# Side-chain swaps in a nanobody against a Tannerella BFN domain-containing protein

Target sequence: MDNKVELTVQGVANSRVQSNAYALILKDDGTRRLPVIIGLPEAQSIAVALEGMATPRPMTHDLIVGMTHAFRLKLKEVFIYRFEDGVFFSELVFQESDGTEARIDSRTSDAVALALRLRCPIYTFESLLQRCAITPVAEAEEGMPPDDTDPEEIHDPQLLRKWLKRQEAYEIEAMLERAVGEEKYELAKIYQDELMRREPADHPK

Starting nanobody (VHH): EVQLVESGGGVVQPGGSLRLSCVASRITVRISVMAWYRQTPGNQRDWLATILSDGMTMYADSVKGRFTVSRDNAKNTVYLQMNSLRPEDTALYYCRDYLNGYWGQGTLVTVSS

Predicted starting complex, target first:
Amino acid sequence: MDNKVELTVQGVANSRVQSNAYALILKDDGTRRLPVIIGLPEAQSIAVALEGMATPRPMTHDLIVGMTHAFRLKLKEVFIYRFEDGVFFSELVFQESDGTEARIDSRTSDAVALALRLRCPIYTFESLLQRCAITPVAEAEEGMPPDDTDPEEIHDPQLLRKWLKRQEAYEIEAMLERAVGEEKYELAKIYQDELMRREPADHPK
Amino acid sequence: EVQLVESGGGVVQPGGSLRLSCVASRITVRISVMAWYRQTPGNQRDWLATILSDGMTMYADSVKGRFTVSRDNAKNTVYLQMNSLRPEDTALYYCRDYLNGYWGQGTLVTVSS
């Protein structure tokens, strides 16, 4: 018997493993991250939902949402139940107005795109998360702020430098740009120092 | 490095027009989610417009009907055509590659009455 673990969406990023692919990053309530490799159309749909962008015409996922409303279906949850050969398998758990449940197999990218729009929880098995999740290198240190902390709220420069080592390069670049735009040049230097530390001799252009 | 370079900002009268450009290097705008934002002093950046890889465009209510986002894939450039400009459109305008997390340096637009 395997326990359910709730996941939330951290975001979408370019995949460092495969060129022209994207990673959907899901997170537990702790330090574990579940990267799911997805294609560009699904990454765009997720981005639209995360940012609350109003589309002029329904995208495919918006059409599906419209169908759930037209037929009075509630998306109760999304469940990521299997990983095989690089592929995550998910199911949509719908509930009809009379309480009847139906489970529909789905790609994880589509399931998440719908969960964001319909605001339903996303679950997986603890065993799957243990097998497939990654943990940032420095997350085990006691007193380390969570990865979703606003870096401007980390007032100890040494703690901030340690925290930054756990963050993806693209996130630090966004932090640097924000700091420069806000004229917070001491912070900007700290962010830039970490990015420069990461530049190996064979880093891609 | 990935660079997004905005240009086309300047001073314009109310009711006037400007066209902003965002030239990208080391990324391909055709397969990205490209967006425009603006920022006034003391405020967070506000989303304005997005163009998706298939060419679908989206706009914030505050600019819908006045602003048009477009791109030229051959020039790897994204544009923001701004018409019927108002004093409240005065801001620093940023281009963003949403999926890769990059921002431009910004270009200043001033609408003076």
């Amino acid at each position: 018997m395997d326990n359910k673990v709730e996941l939330t969406v951290q975001g979408v990023a370019n995949s460092r493993v495969q060129s022209n692919a994207y990673a959907l990053i899901l997170k537990d309530d702790g330090t574990r991250r579940l990267p799911v490799i997805i294609g560009l159309p699904e990454a765009q749909s997720i981005a639209v939902a995360l940012e609350g962008m109003a589309t002029p015409r329904p995208m495919t996922h918006d059409l599906i949402v419209g169908m759930t409303h037209a037929f009075r279906l509630k998306l109760k949850e999304v469940f990521i139940y299997r990983f095989e050969d690089g592929v995550f398998f998910s199911e949509l758990v719908f509930q009809e107005s009379d309480g009847t449940e139906a489970r529909i197999d789905s790609r994880t990218s589509d399931a998440v795109a719908l969960a964001l729009r319909l605001r339903c929880p996303i679950y997986t098995f603890e065993s799957l998360l243990q097998r497939c999740a990654i943990t940032p290198v420095a997350e085990a240190e006691e007193g380390m702020p969570p990865d979703d902390t606003d870096p401007e709220e980390i007032h100890d420069p040494q703690l901030l430098r340690k925290w930054l080592k756990r963050q993806e390069a693209y996130e630090i670049e966004a932090m640097l740009e924000r700091a420069v735009g806000e004229e917070k040049y001491e912070l900007a230097k700290i962010y830039q120092d970490e990015l420069m530390r990461r530049e190996p001799a064979d880093h891609p252009k | 490095e990935v660079q997004l370079v905005e240009s086309g900002g300047g001073v314009v009268q109310p009711g006037g027009s400007l066209r902003l450009s965002c030239v990208a290097s080391r990324i391909t705008v055709r397969i990205s989610v490209m967006a425009w934002y603006r920022q006034t002093p003391g405020n967070q950046r506000d989303w304005l417009a997005t163009i998706l890889s298939d060419g679908m465009t989206m706009y914030a209510d505050s600019v819908k009907g006045r602003f048009t986002v477009s791109r030229d894939n051959a020039k790897n450039t994204v544009y923001l055509q701004m018409n019927s400009l108002r004093p409240e459109d005065t801001a620093l305008y940023y281009c963003r590659d949403y999926l890769n997390g990059y921002w431009g340096q910004g270009t200043l637009v001033t609408v003076s009455s």

The target, a BFN domain-containing protein from Tannerella, offers a site built from helical residues L40, A43, Q44, A47, V48, L50 and E51, strand residues V12 to N14 and Y22, and loop residues M53 to P56 and M59. Numbering runs sequentially along each chain, without an antibody scheme.

All structures and binding outcomes here come from computation, not measurement. Each variant is made from and compared with the baseline, the best design so far.

## Y102H

What does histidine do at this CDR3 position? The predicted ranking is essentially unchanged, and the baseline stays. Neither ring keeps steady contact with the target, which probably explains the indifference.

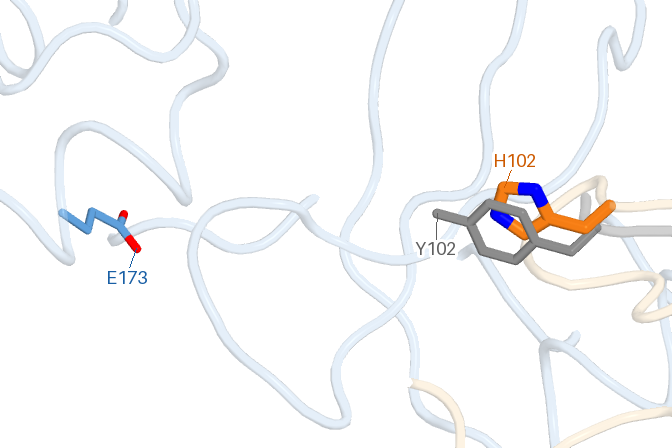
Y102H near target E173, with the old side chain gray, the new one orange and target residues blue. Here and below, any dashes link polar atoms that lie close in one sampled model; the text follows the consensus of the predictions, so the two can differ.

## S53Q

How does a longer polar side chain fare in CDR2? It brings a large predicted loss. Binder S53 lies against target L40 and hydrogen-bonds to Q44, including through the backbone. With glutamine, the complex cannot be modelled reliably, suggesting that the extra length does not fit.

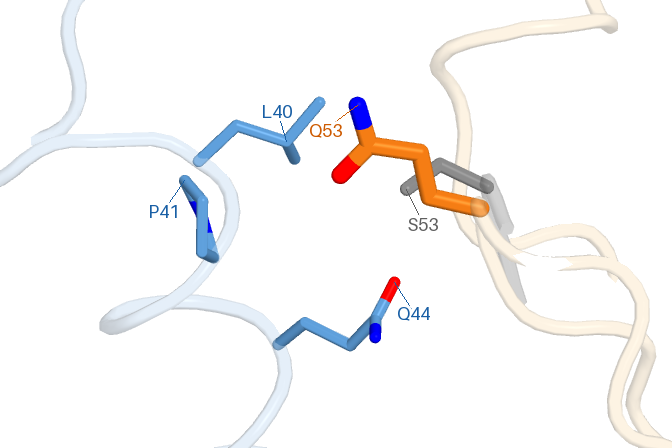
S53Q with target L40, P41 and Q44.

## L52Y + S53D

What follows from placing an aromatic and an acid together in CDR2? The calculation strongly disfavors the pair. Binder L52 rests against target Q44 and V48, beside the hydrogen bonds of S53, but the variant has no dependable placement. Added bulk, added charge or both could be responsible.

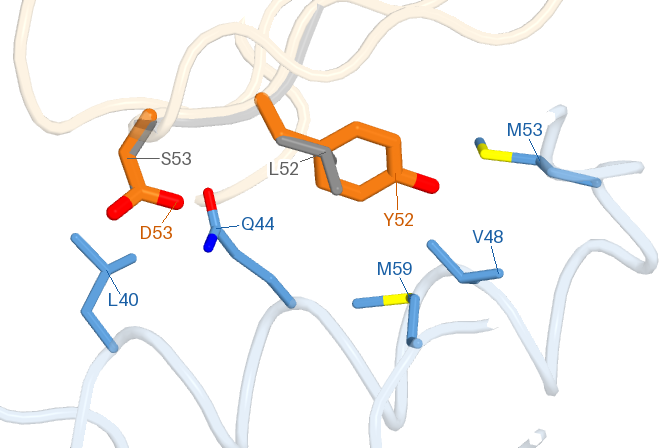
L52Y + S53D laid onto the baseline pose, with target L40, Q44, V48, M53 and M59.

## L52G

What happens when binder position 52 has no side chain? The variant ranks far lower, and its binding mode is uncertain. Glycine removes the nonpolar surface that covers target Q44 and V48, and may also loosen CDR2.

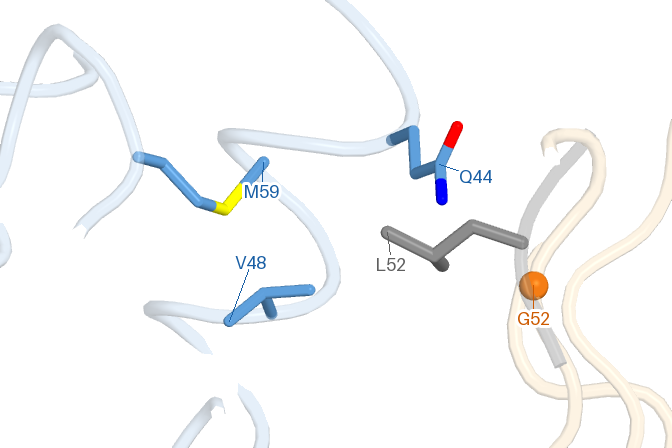
L52G with target Q44, V48 and M59.

## Y98R

How does arginine compare with this CDR3 tyrosine? It is computed to be highly unfavorable. Binder Y98 lies against target A47 and E51 and hydrogen-bonds to E51. Arginine could in principle pair with that glutamate, yet no convincing complex emerges. Charge apparently cannot substitute for the ring's fit.

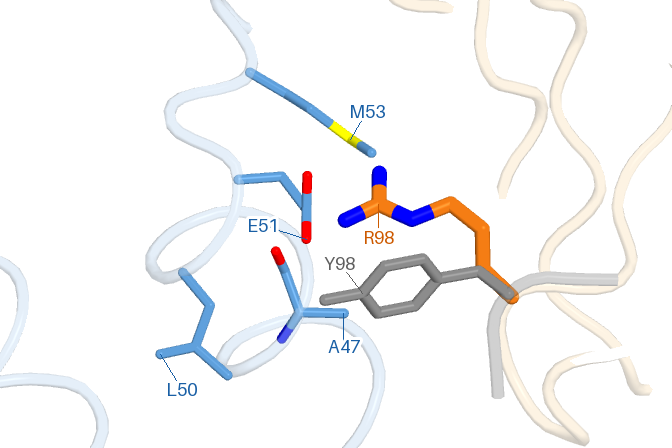
Y98R laid onto the baseline pose, with target A47, L50, E51 and M53.

## L52S

What about a small polar residue at binder position 52? The predicted loss is large, with no reliable binding geometry. Like glycine, serine is probably too short to replace leucine's packing against target Q44 and V48.

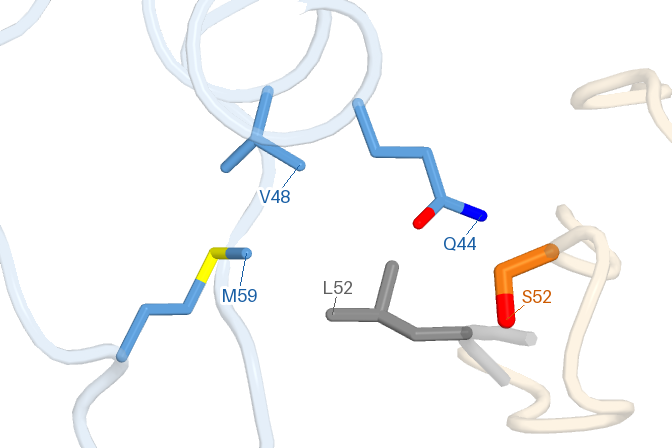
L52S with target Q44, V48 and M59.

## I31W

What does a large aromatic do in CDR1? The variant ranks about level, so the baseline stays. Tryptophan keeps isoleucine's backbone hydrogen bond to target Y22 but gives up its packing on L40. The pose shifts, and binder L99 gains a backbone-to-backbone hydrogen bond with target N14. These changes may offset each other.

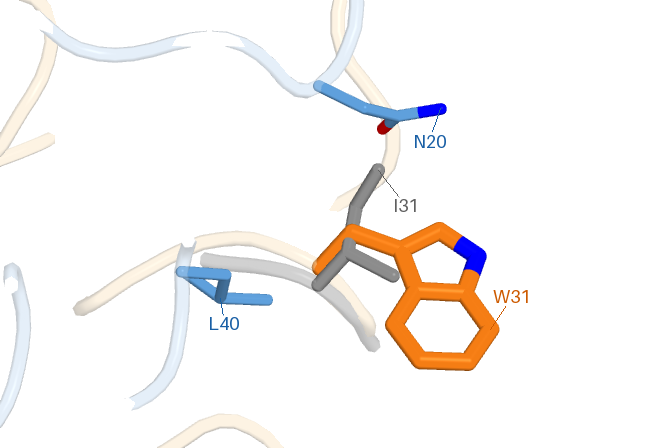
I31W with target N20 and L40.

## T50Y + M58F

How do two new aromatic rings fare in CDR2? The calculation strongly disfavors them. Binder T50 touches target M53, while M58 spreads across V48, M53, A54 and T55. The variant cannot be placed with confidence. Rigid rings may crowd this loop, though neither swap is tested alone.

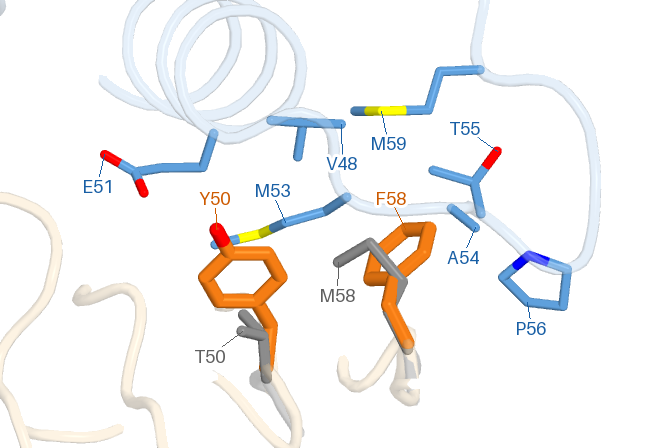
T50Y + M58F laid onto the baseline pose, with target V48, E51, M53, A54, T55, P56 and M59.

## S53R

What does a positive charge do at binder position 53? The variant ranks far lower and lacks a trustworthy pose. Arginine, like glutamine, can donate hydrogen bonds, so the likelier problem is length where serine sits close against target L40 and Q44.

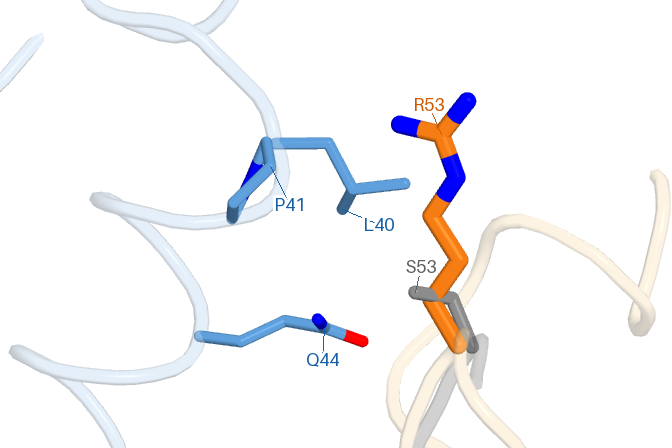
S53R laid onto the baseline pose, with target L40, P41 and Q44.

## L99V

How does removing one carbon from this CDR3 leucine play out? It gives a large predicted loss. Binder L99 nestles among target V12, Y22 and A43, whereas the valine variant has no well-defined placement. Valine is also hydrophobic, but it is shorter and branches nearer the backbone, so reach and shape probably matter.

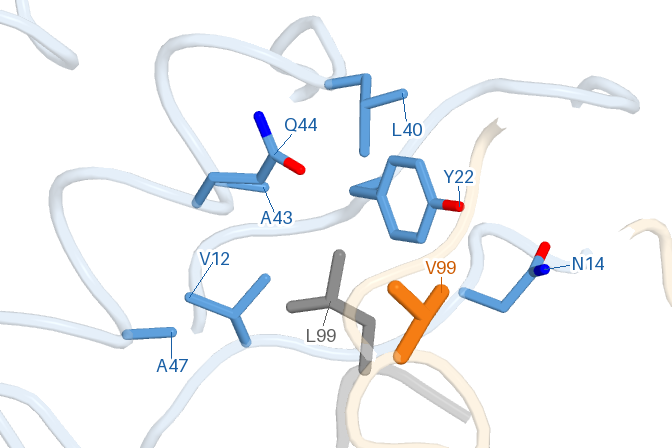
L99V laid onto the baseline pose, with target V12, N14, Y22, L40, A43, Q44 and A47.

## R26K + I31N

What comes of these two CDR1 swaps? The calculation favors the pair, which becomes the baseline. Binder position 26 has no steady target contact before or after. At position 31, isoleucine's packing on target L40 and backbone bond to Y22 give way to asparagine's faint contact with N20, Y22 and L40. The contacts do not explain the gain, and neither swap can be credited alone.

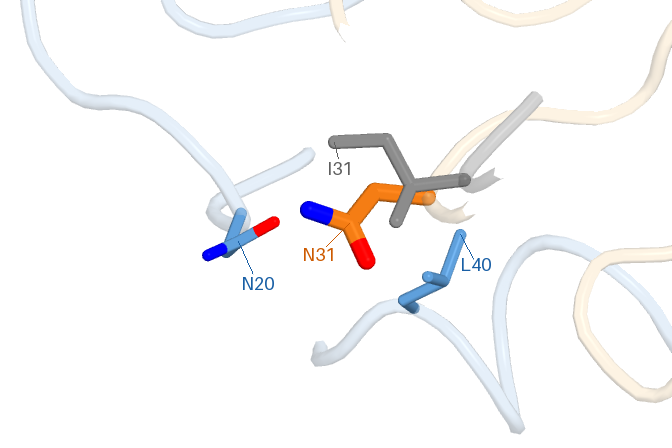
I31N with target N20 and L40.

## Y98H

How does a smaller polar ring fare at binder position 98? The predicted result is about even, and tyrosine stays. Histidine rests against target E51 and M53, without tyrosine's A47 contact or hydrogen bond to E51. Binder L52 also loses target V48, and binder M56 loses T55. The level ranking despite these losses suggests that a polar ring suits this spot even without the bond.

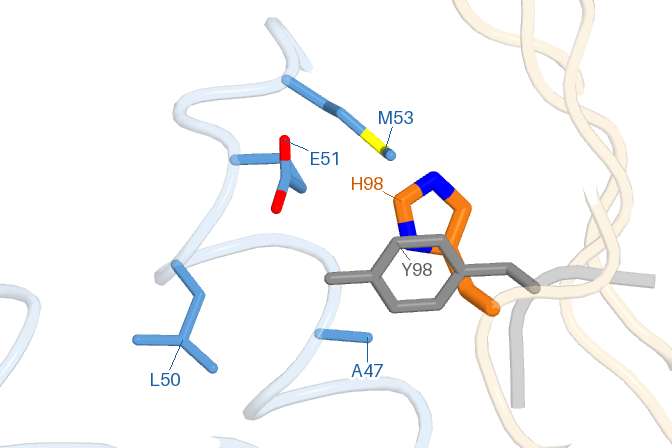
Y98H with target A47, L50, E51 and M53.

## Y98F

What happens when the tyrosine loses only its hydroxyl? The variant ranks lower. Phenylalanine still lies against target A47 and E51, but the hydrogen bond disappears and the pose shifts. Since histidine holds level without that bond, the cost may lie in setting a wholly nonpolar ring beside a charged glutamate.

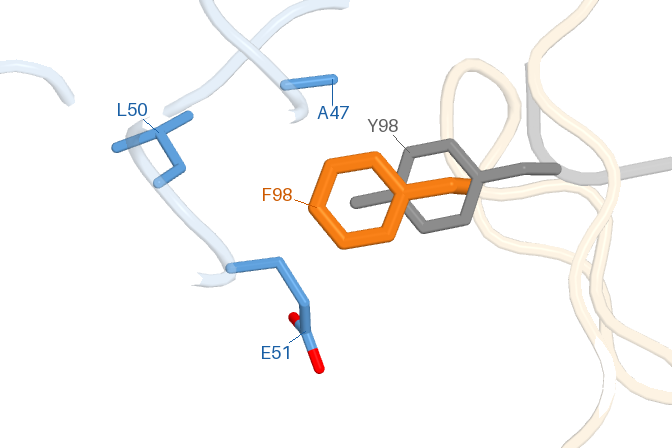
Y98F with target A47, L50 and E51.

## N100G

What does glycine do at this point in CDR3? It produces a predicted gain and is carried forward. Binder N100 touches and hydrogen-bonds to target N14, which glycine only grazes. However, binder L99 gains a backbone-to-backbone hydrogen bond with N14, and L52 gains packing against target Q44. Glycine's flexibility may let the loop settle against the strand.

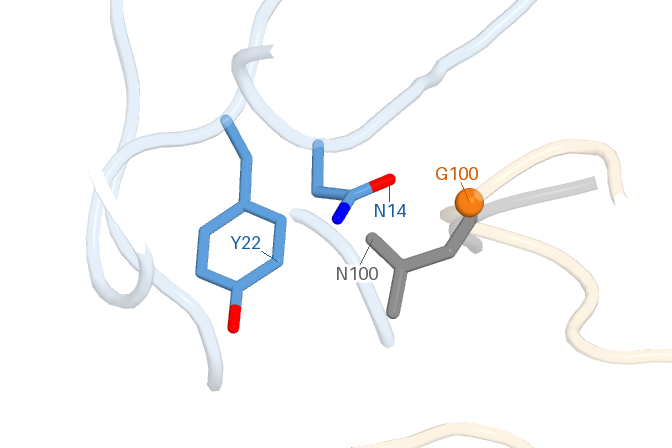
N100G with target N14 and Y22.

## G101E

How does glutamate fare at the next CDR3 position? It is computed to be favorable and joins the baseline. Glycine has no steady target contact, whereas glutamate lies against target A13. No salt bridge appears, so the benefit plausibly comes from added contact with the strand.

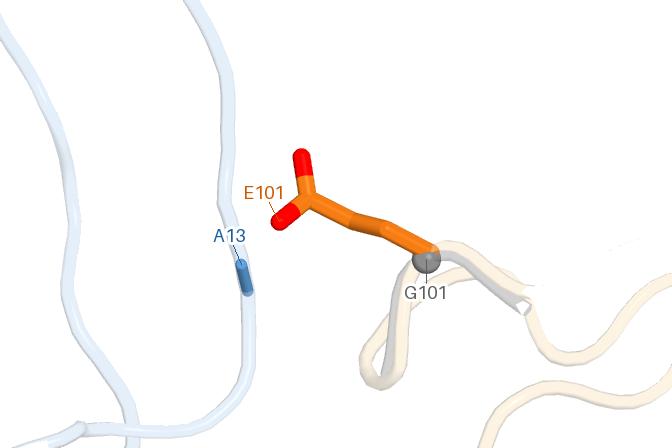
G101E with target A13.

## T50L + Y98M

What follows from nonpolar swaps in both CDR2 and CDR3? Together they rank far lower. Binder L50 keeps threonine's contact with target M53. Binder M98 touches A47, E51 and M53 but lacks tyrosine's hydrogen bond to E51 and its contact with V12, which this baseline includes.

Elsewhere, binder R96 gains a salt bridge with target E51 and L99 reaches Q44, while binder L52 loses V48 and E101 loses A13. The new contacts evidently do not compensate, though the blame cannot be divided between the swaps.

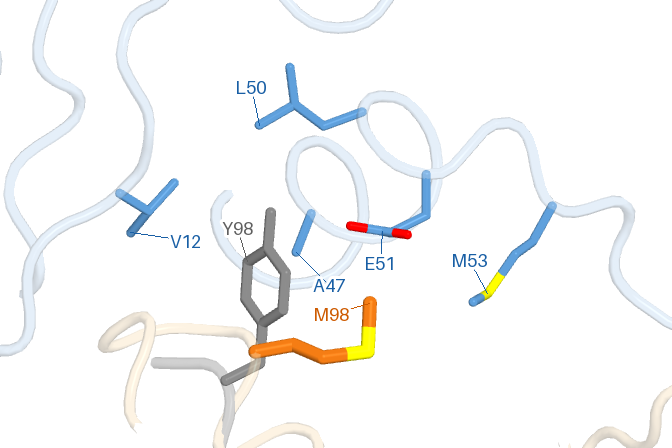
Y98M with target V12, A47, L50, E51 and M53.

## Y98K

What does lysine do at binder position 98? The calculation strongly disfavors it and finds no dependable pose. As with arginine, a flexible cation seems a poor replacement for the ring that spans target V12, A47 and E51.

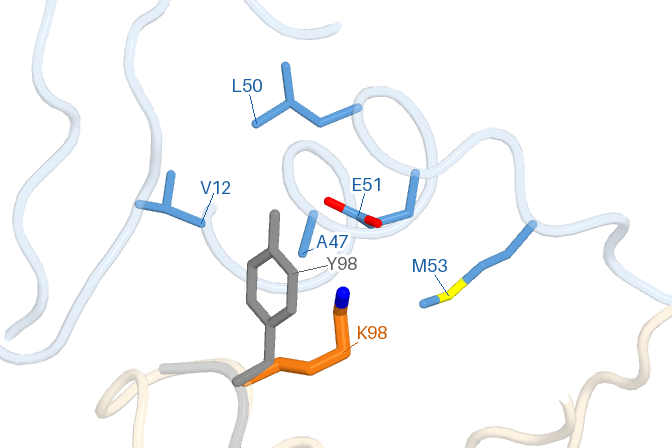
Y98K laid onto the baseline pose, with target V12, A47, L50, E51 and M53.

## L52Q + R96K

How do a polar swap in CDR2 and a conservative swap in CDR3 combine? They bring a large predicted loss and leave the binding mode unresolved. Binder L52 covers target Q44 and V48, while R96 only brushes E51. The earlier swaps at position 52 make losing leucine the likelier cause, but this variant does not isolate it.

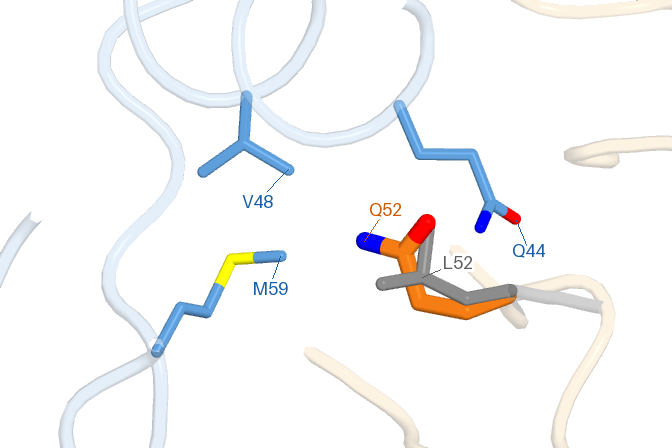
L52Q laid onto the baseline pose, with target Q44, V48 and M59.

## The resulting design

The best design carries R26K + I31N + N100G + G101E. It ranks far higher than the start, and its interface is modelled with confidence.

Final sequence: EVQLVESGGGVVQPGGSLRLSCVASKITVRNSVMAWYRQTPGNQRDWLATILSDGMTMYADSVKGRFTVSRDNAKNTVYLQMNSLRPEDTALYYCRDYLGEYWGQGTLVTVSS

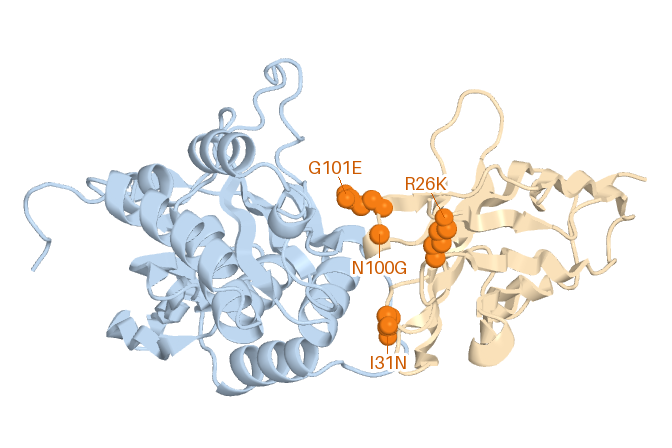
The whole final complex, with the target pale blue, the binder pale orange and changed side chains as orange spheres.

## What the target wants

The predictions favor a close fit along the target helix. In CDR2, that means leucine at binder position 52 against Q44 and V48, and a small serine at 53 hydrogen-bonding to Q44. Binder V33 also touches Q44, while W47, T50, M56 and M58 cover the loop around target M53 to P56.

In CDR3, they favor a polar ring at 98 beside target E51, either tyrosine or histidine, and leucine at 99 among V12, Y22 and A43. Glycine at 100 accompanies backbone pairing between L99 and target N14, and glutamate at 101 reaches A13. Position 31 appears more tolerant, with N31 making a backbone bond to target Y22 in the final model.

The calculations argue against shrinking either leucine, lengthening S53, introducing aromatics at 50 and 58 together, or placing a flexible cation or a nonpolar ring at 98.